# A nanobody against a nonstructural protein

The target is a nonstructural protein, possibly a single domain of it: MKNCVFTLYNNLSCRYGDVMSYPTEGFAQKVLSVQLPKMNMDLSEYELCRIGEIDVQTGLIEPCPVKRIPWNSIQPLEQKAE

The starting nanobody is: QVQLQESGGGLVQAGGSLRLSCAASGTLSNILGRGWYRQAPGKEREFVATILDDGDTKYADSVKGRFTISRDNAKNTVYLQMNSLKPEDTAVYYCAVSKESGYSSFGFRSYWGQGTQVTVSS

Modelled complex:
Amino acid sequence: MKNCVFTLYNNLSCRYGDVMSYPTEGFAQKVLSVQLPKMNMDLSEYELCRIGEIDVQTGLIEPCPVKRIPWNSIQPLEQKAE
Amino acid sequence: QVQLQESGGGLVQAGGSLRLSCAASGTLSNILGRGWYRQAPGKEREFVATILDDGDTKYADSVKGRFTISRDNAKNTVYLQMNSLKPEDTAVYYCAVSKESGYSSFGFRSYWGQGTQVTVSS
């Protein structure tokens, strides 16, 4: 069983941040899109990047080319804003 | 810890120019980058330009060739020279600073100004 490995990219500093893992890209998008604003981190400052996979049984990490995951590729509209 | 104050916004005709300034004060060590974001009404805030600690610059594609970021380290001030302005450049422009952090904020710490309005009439 493998989890995806992620980091955030900051366009202002042109740097990648801490490494984290989640089961899927969609899970990471959903969790981080809620968590970052709660930490006063504006989503527009960061890009979510997938950088590899980790085997959760062996702990082996396989890198992949950096893949940018747009924040708005999950359901971007909450039509119940009214 | 870091206070940012933008200035230089205003109303300008299309094709015109403006120069924005961002003065920084407070604890200014370990700055990785300083730059500008903008937010038009009804849109998400978007990256405009940054100048890194080593002097390298980066621009959004929409402003390349028209905007120039620069700094005066003695004054702790970053400038955005905006030329050939278009109505689509109309937005609130925010100054921002990114510092290195080892905290649970995923390795980032950022500070934002309150913004300055730029309005480009057609």

The site has a loop around target Leu12, a stretch from Arg15 to Asp18, and a hydrophobic patch that includes target Leu8, Leu32, Leu36, Met39 and Met41. The nanobody's CDR1, CDR2 and framework surround the loop, while Phe106 and Phe108 of CDR3 cover the patch and the neighboring stretch. Numbering is sequential along each chain, not by an antibody scheme.

None of these binders has been made or assayed, so all structures and outcomes are predictions.

## Around the target's Leu12 loop

The mutant Leu32Met/Thr50Gln/Tyr103Ser ranks worse than the starting design. In the original, binder Leu32 lies against target Ser13 and Arg15, Tyr103 grazes target Asp18, and Thr50 both touches target Leu12 and hydrogen-bonds to its backbone. The mutant has no reliable pose, but the longer glutamine may be unable to reproduce that short-range bond.

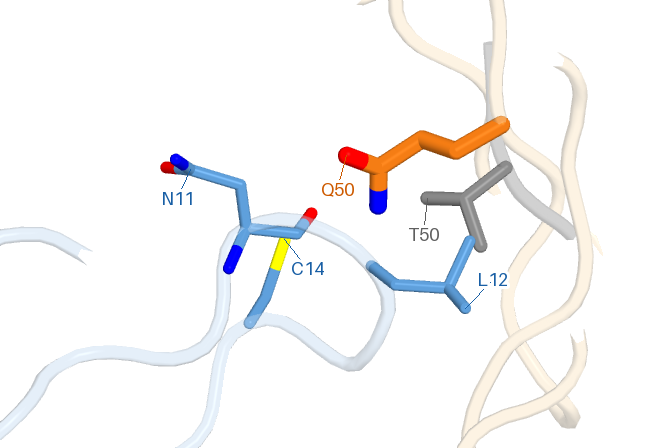
Thr50Gln near target Asn11, Leu12 and Cys14, with the old side chain gray, the new one orange and target residues blue. The close-ups each come from a single predicted structure, whose polar contacts are dashed; the text counts only contacts that most of the models share.

With Gly35Ala/Thr50Lys/Leu52Ile, computed binding drops sharply, and the complex cannot be placed with confidence. Lysine would put a long, charged chain beside target Leu12, which Gly35 also skims. Leu52 normally rests on target Ser13 and Cys14. The three effects cannot be separated here.

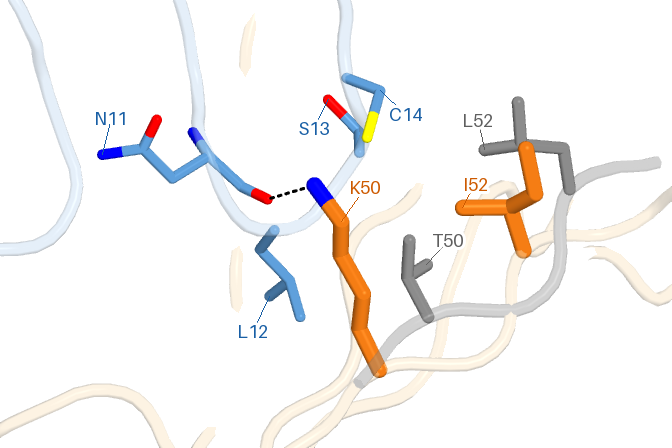
Thr50Lys and Leu52Ile beside target Asn11, Leu12, Ser13 and Cys14.

Gly35Phe/Ser104Ile/Phe108Tyr ranks far worse, also without a dependable pose. A ring at 35 may crowd target Leu12, and tyrosine adds a hydroxyl where Phe108 fits among target Leu8, Tyr16 and Tyr46. Ser104 has only a glancing contact with target Met39 to lose.

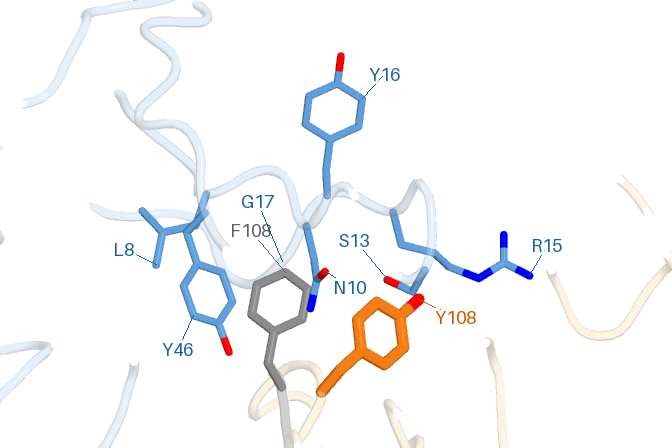
Phe108Tyr, overlaid on the earlier pose, with target Leu8, Asn10, Arg15, Tyr16 and Tyr46.

Computed binding falls steeply for Gly33Glu/Thr50Leu/Lys58Asn, and its docking is uncertain. Leucine cannot make the side-chain hydrogen bond of Thr50, and asparagine may be too short to reach target Asn11 and Cys14 as Lys58 does. Glutamate at 33 would also bring a charge close to target Leu12.

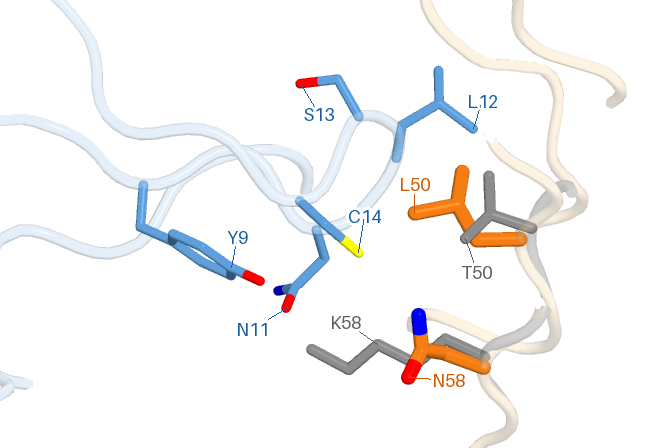
Lys58Asn and Thr50Leu, overlaid on the earlier pose, with target Asn11, Leu12 and Cys14.

Arg34Tyr/Ala96Gly/Ser104Leu leaves the ranking about level. Positions 34 and 96 only brush target Leu12 before and after, and Leu104 finds no lasting partner, which probably explains the tolerance. Elsewhere, binder Tyr37 gains a hydrogen bond to the target Ser44 backbone, while Lys58 loses its bond to target Asn11.

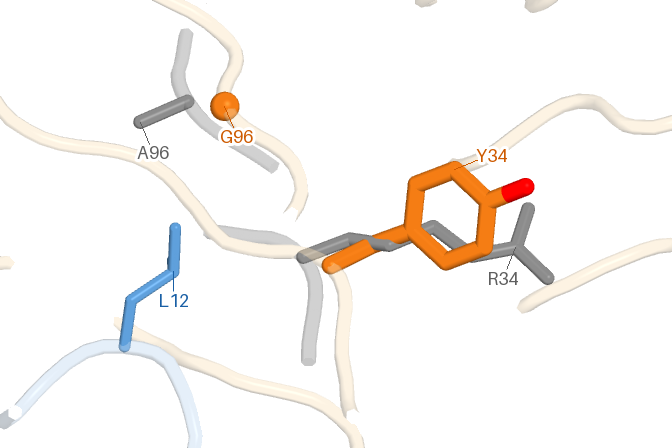
Ala96Gly and Arg34Tyr next to target Leu12.

Gly35Tyr/Ala96Met/Ser98Tyr ranks much worse and yields no trustworthy pose. All three replacements enlarge small residues facing target Leu12, so crowding is a likely cause. Tyrosine at 98 also removes the serine that hydrogen-bonds to target Asn10.

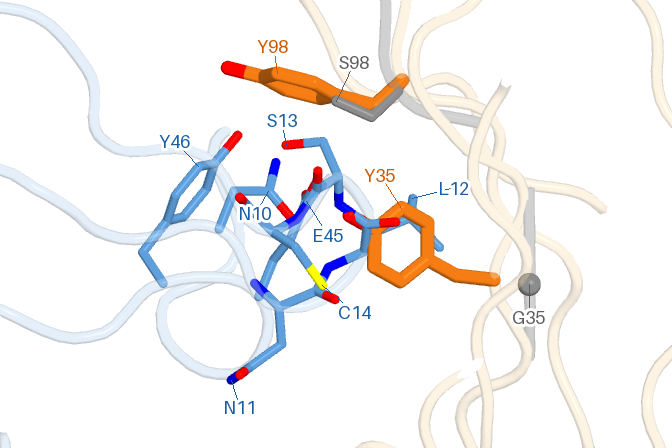
Ser98Tyr and Gly35Tyr, overlaid on the earlier pose, with target Asn10, Leu12, Glu45 and Tyr46.

For Leu32Asp/Leu52Ile/Ser98Thr, computed binding is essentially unchanged. Asp32 keeps contact with target Arg15 but not Ser13. Thr98 gives up the hydrogen bond to target Asn10 and sits against Asn10, Leu12 and Ser13. Ile52 keeps the leucine's contacts, suggesting that the earlier Ile52 mutant suffered from its replacements at 35 or 50.

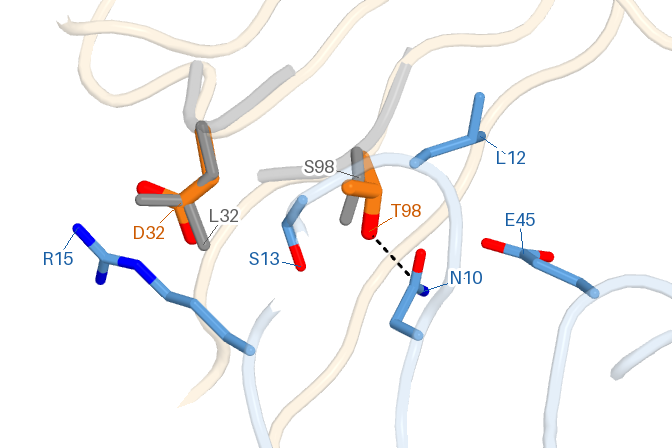
Ser98Thr and Leu32Asp with target Asn10, Leu12, Ser13 and Arg15.

Ile31Val/Gly33Ala/Val97Thr ranks better and replaces the starting design as the running best. Where Gly33 only skims target Leu12 and Ser13, alanine's methyl group nestles against both. That is the most plausible source of the gain, since position 31 stays clear of the target and 97 remains marginal, though it is not tested alone. Target Asn11 now hydrogen-bonds to binder Tyr37 instead of Lys58, and Ser98 loses its bond to target Asn10.

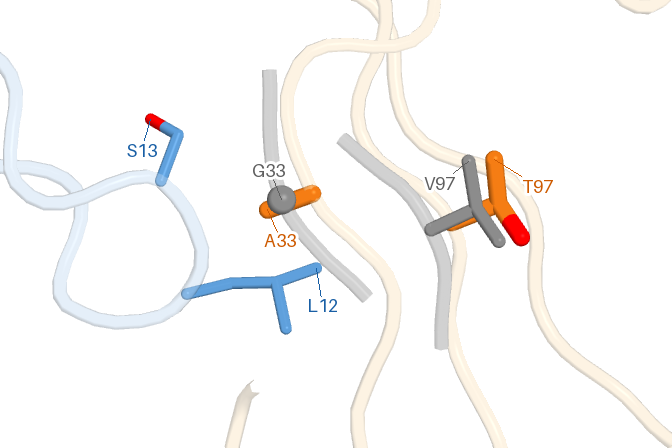
Gly33Ala and Val97Thr beside target Leu12 and Ser13.

## CDR3 and its neighbors, from Leu12 to the hydrophobic patch

Arg34Met/Asp53Glu/Ser105Pro lowers computed binding relative to the new running best. Position 34 still only grazes target Leu12, and 53 has no stable contact. Proline shifts position 105 from target Met41 to Met39, while Phe106 loses Met39 and Tyr37 loses its bond to target Asn11.

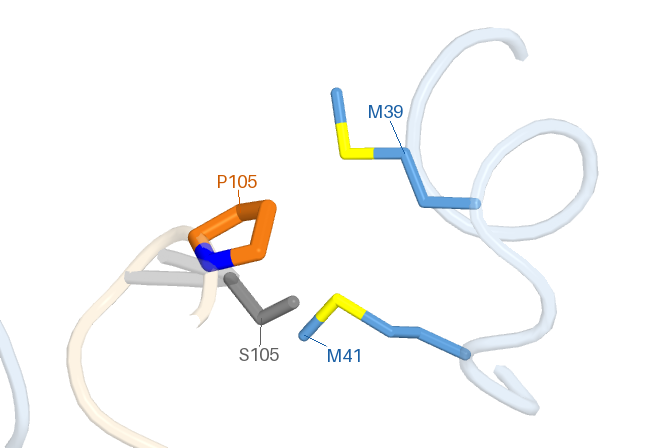
Ser105Pro with target Met39 and Met41.

Asp53Glu/Ser98Val/Ser105Pro ranks better and is carried forward. Ser98 touches target Leu12, and valine extends that packing to Asn10. Pro105 again meets target Met39, Phe106 adds target Gln35, and Ser110 gains a hydrogen bond to target Tyr46. The previous mutant shares two of these replacements, so the difference lies in adding Val98, keeping Arg34, or both. A compact nonpolar group should suit a spot beside leucine where the serine has already lost its hydrogen bond.

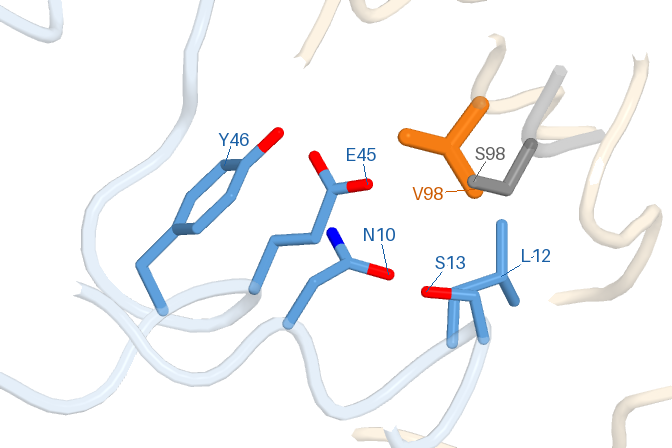
Ser98Val with target Asn10, Leu12, Ser13, Glu45 and Tyr46.

Ala33Leu/Ala96Asp/Glu100Val ranks far worse, and the nanobody docks differently. Leu33 now meets target Lys30 and Val34, Asp96 forms a salt bridge with Lys30, and the previously free position 100 brushes target Gln35. Extra bulk at 33 and charge at 96 probably fit poorly beside target Leu12, and the new contacts do not compensate.

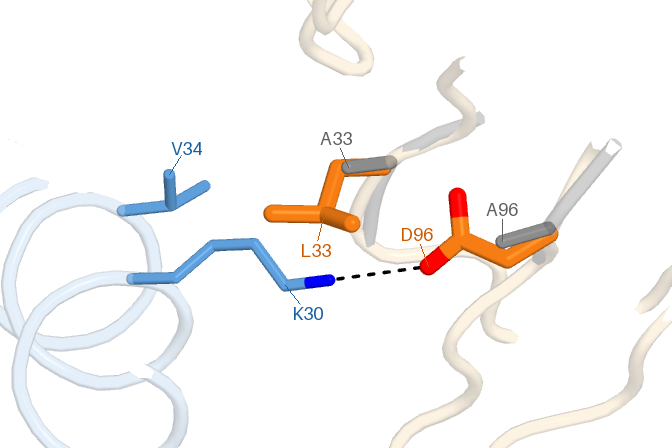
Ala33Leu and Ala96Asp with target Lys30 and Val34, the old binder overlaid on the new pose.

## CDR3 along the target's Arg15 to Asp18 stretch

Leu32Thr/Phe106Trp/Gly107Arg sends computed binding far down, leaving no credible pose. Phe106 fills the hydrophobic patch, and both it and Gly107 hydrogen-bond through their backbones to target Asp18. Tryptophan may be too large for the patch, or arginine may disturb the loop. Threonine also shortens the side chain facing target Ser13 and Arg15.

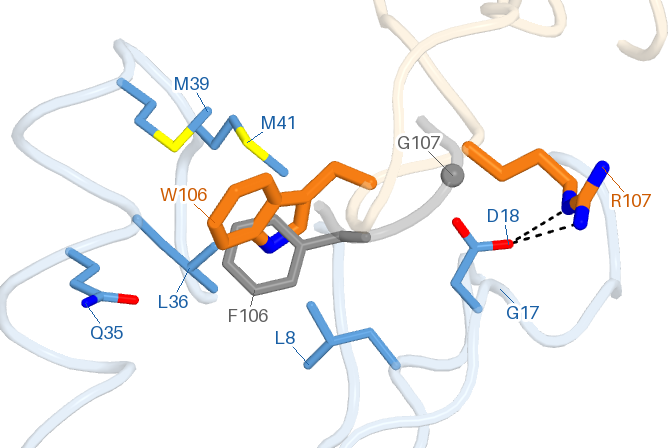
Phe106Trp and Gly107Arg with target Leu8, Asp18, Leu36, Met39 and Met41.

Lys58Glu/Glu100Met/Gly107Leu ranks far below the running best, with its position on the target unresolved. Glutamate reverses the charge of a residue lying on target Cys14, while Glu100 has no regular partner to lose. Leucine puts a greasy side chain by target Asp18, plausibly a poor match.

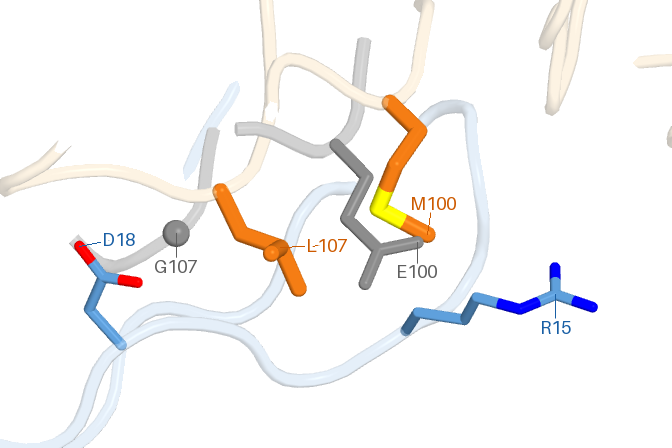
Gly107Leu and Glu100Met near target Arg15 and Asp18.

Glu100Asp/Gly107Asn/Phe108Leu raises computed binding and becomes the running best. Asn107 leans on target Asp18 and hydrogen-bonds to its backbone, so a modest polar side chain apparently fits here. Leu108 keeps the ring's contacts with target Asn10, Arg15 and Gly17, gives up Tyr16, and trades packing on Tyr46 for a backbone hydrogen bond to it. Ser104 now bonds to target Asp18 too, and Phe47 reaches target Leu12, although Tyr37 loses its bond to target Asn11. Position 100 stays off the target.

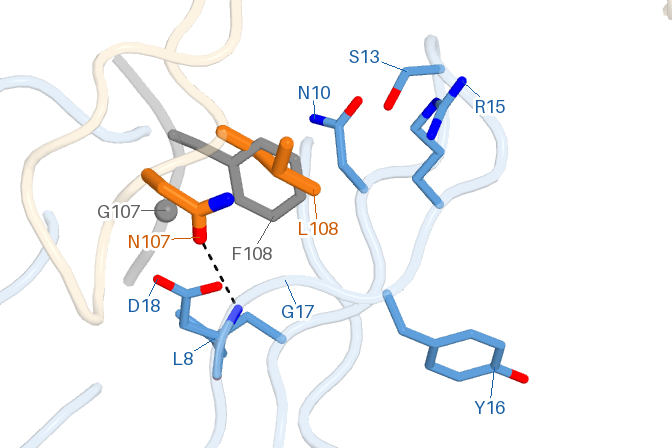
Phe108Leu and Gly107Asn with target Asn10, Arg15, Tyr16, Gly17 and Asp18.

Gly102Ser/Asn107Gly/Leu108Phe ranks far worse. Positions 107 and 108 return to their old contacts, including the ring's packing on target Tyr16 and Tyr46. However, Ala33 and Phe47 lose target Leu12, and Val98 loses target Asn10. Position 102 has no persistent contact in either form, so any effect it has is presumably indirect.

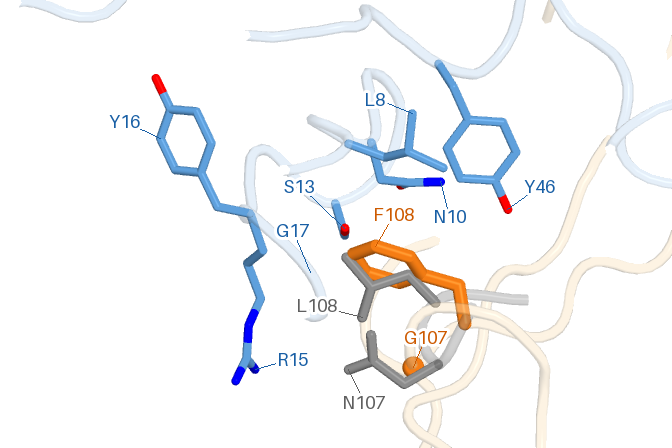
Leu108Phe and Asn107Gly with target Leu8, Asn10, Arg15, Tyr16 and Tyr46.

With Arg34Met/Asn107Gly/Leu108Phe, computed binding goes down. The same two reversions restore the old contacts, while Ser104 lets go of target Asp18 and Phe47 of target Leu12. Both reverting mutants thus support Asn107 and Leu108 as a pair, though each carries another replacement. Met34 has also appeared in two lower-ranked mutants, but its faint contact with target Leu12 offers no explanation.

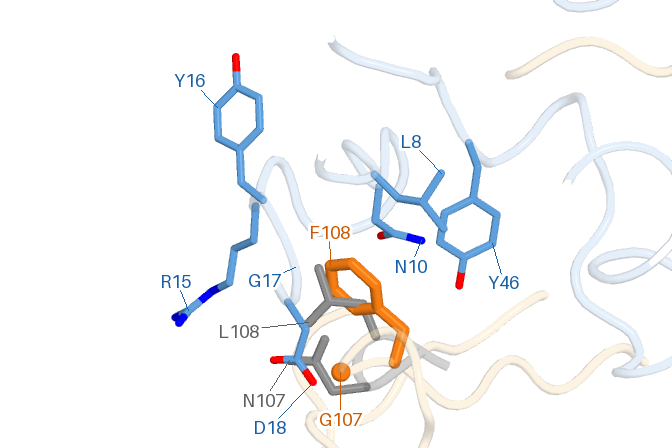
Leu108Phe and Asn107Gly with target Asn10, Arg15, Gly17, Asp18 and Tyr46.

## The whole interface

The best design overall carries Ile31Val/Gly33Ala/Asp53Glu/Val97Thr/Ser98Val/Glu100Asp/Ser105Pro/Gly107Asn/Phe108Leu. It ranks far better than the start, with a confidently predicted interface.

Its sequence is: QVQLQESGGGLVQAGGSLRLSCAASGTLSNVLARGWYRQAPGKEREFVATILEDGDTKYADSVKGRFTISRDNAKNTVYLQMNSLKPEDTAVYYCATVKDSGYSPFNLRSYWGQGTQVTVSS

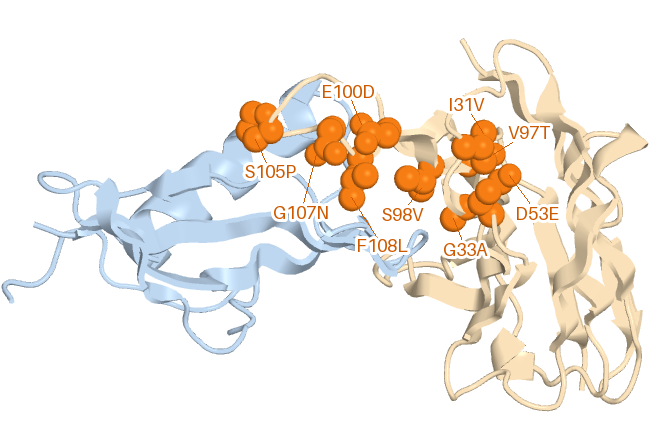
The final complex, with the target pale blue, the binder pale orange and side chains that differ from the start as orange spheres.

The predictions favor a close collar of small side chains around target Leu12: alanine at binder position 33, valine at 98 and threonine at 50 for its hydrogen bond to the target backbone. Framework Tyr37 and Phe47 complete the collar. In CDR3, they favor keeping Phe106 on the hydrophobic patch, with polar Ser104 and Asn107 at target Asp18 and Leu108 alongside Arg15 and Gly17. Ser110 and Trp112 hold the edge at target Glu45.

Every mutant that replaces Thr50 or enlarges Gly35 ranks lower. So do those with a large or charged residue at 33 or 96, tyrosine at 98 or 108, tryptophan at 106, or arginine or leucine at 107. Because the replacements come in groups, these are combinations to be wary of rather than individual verdicts.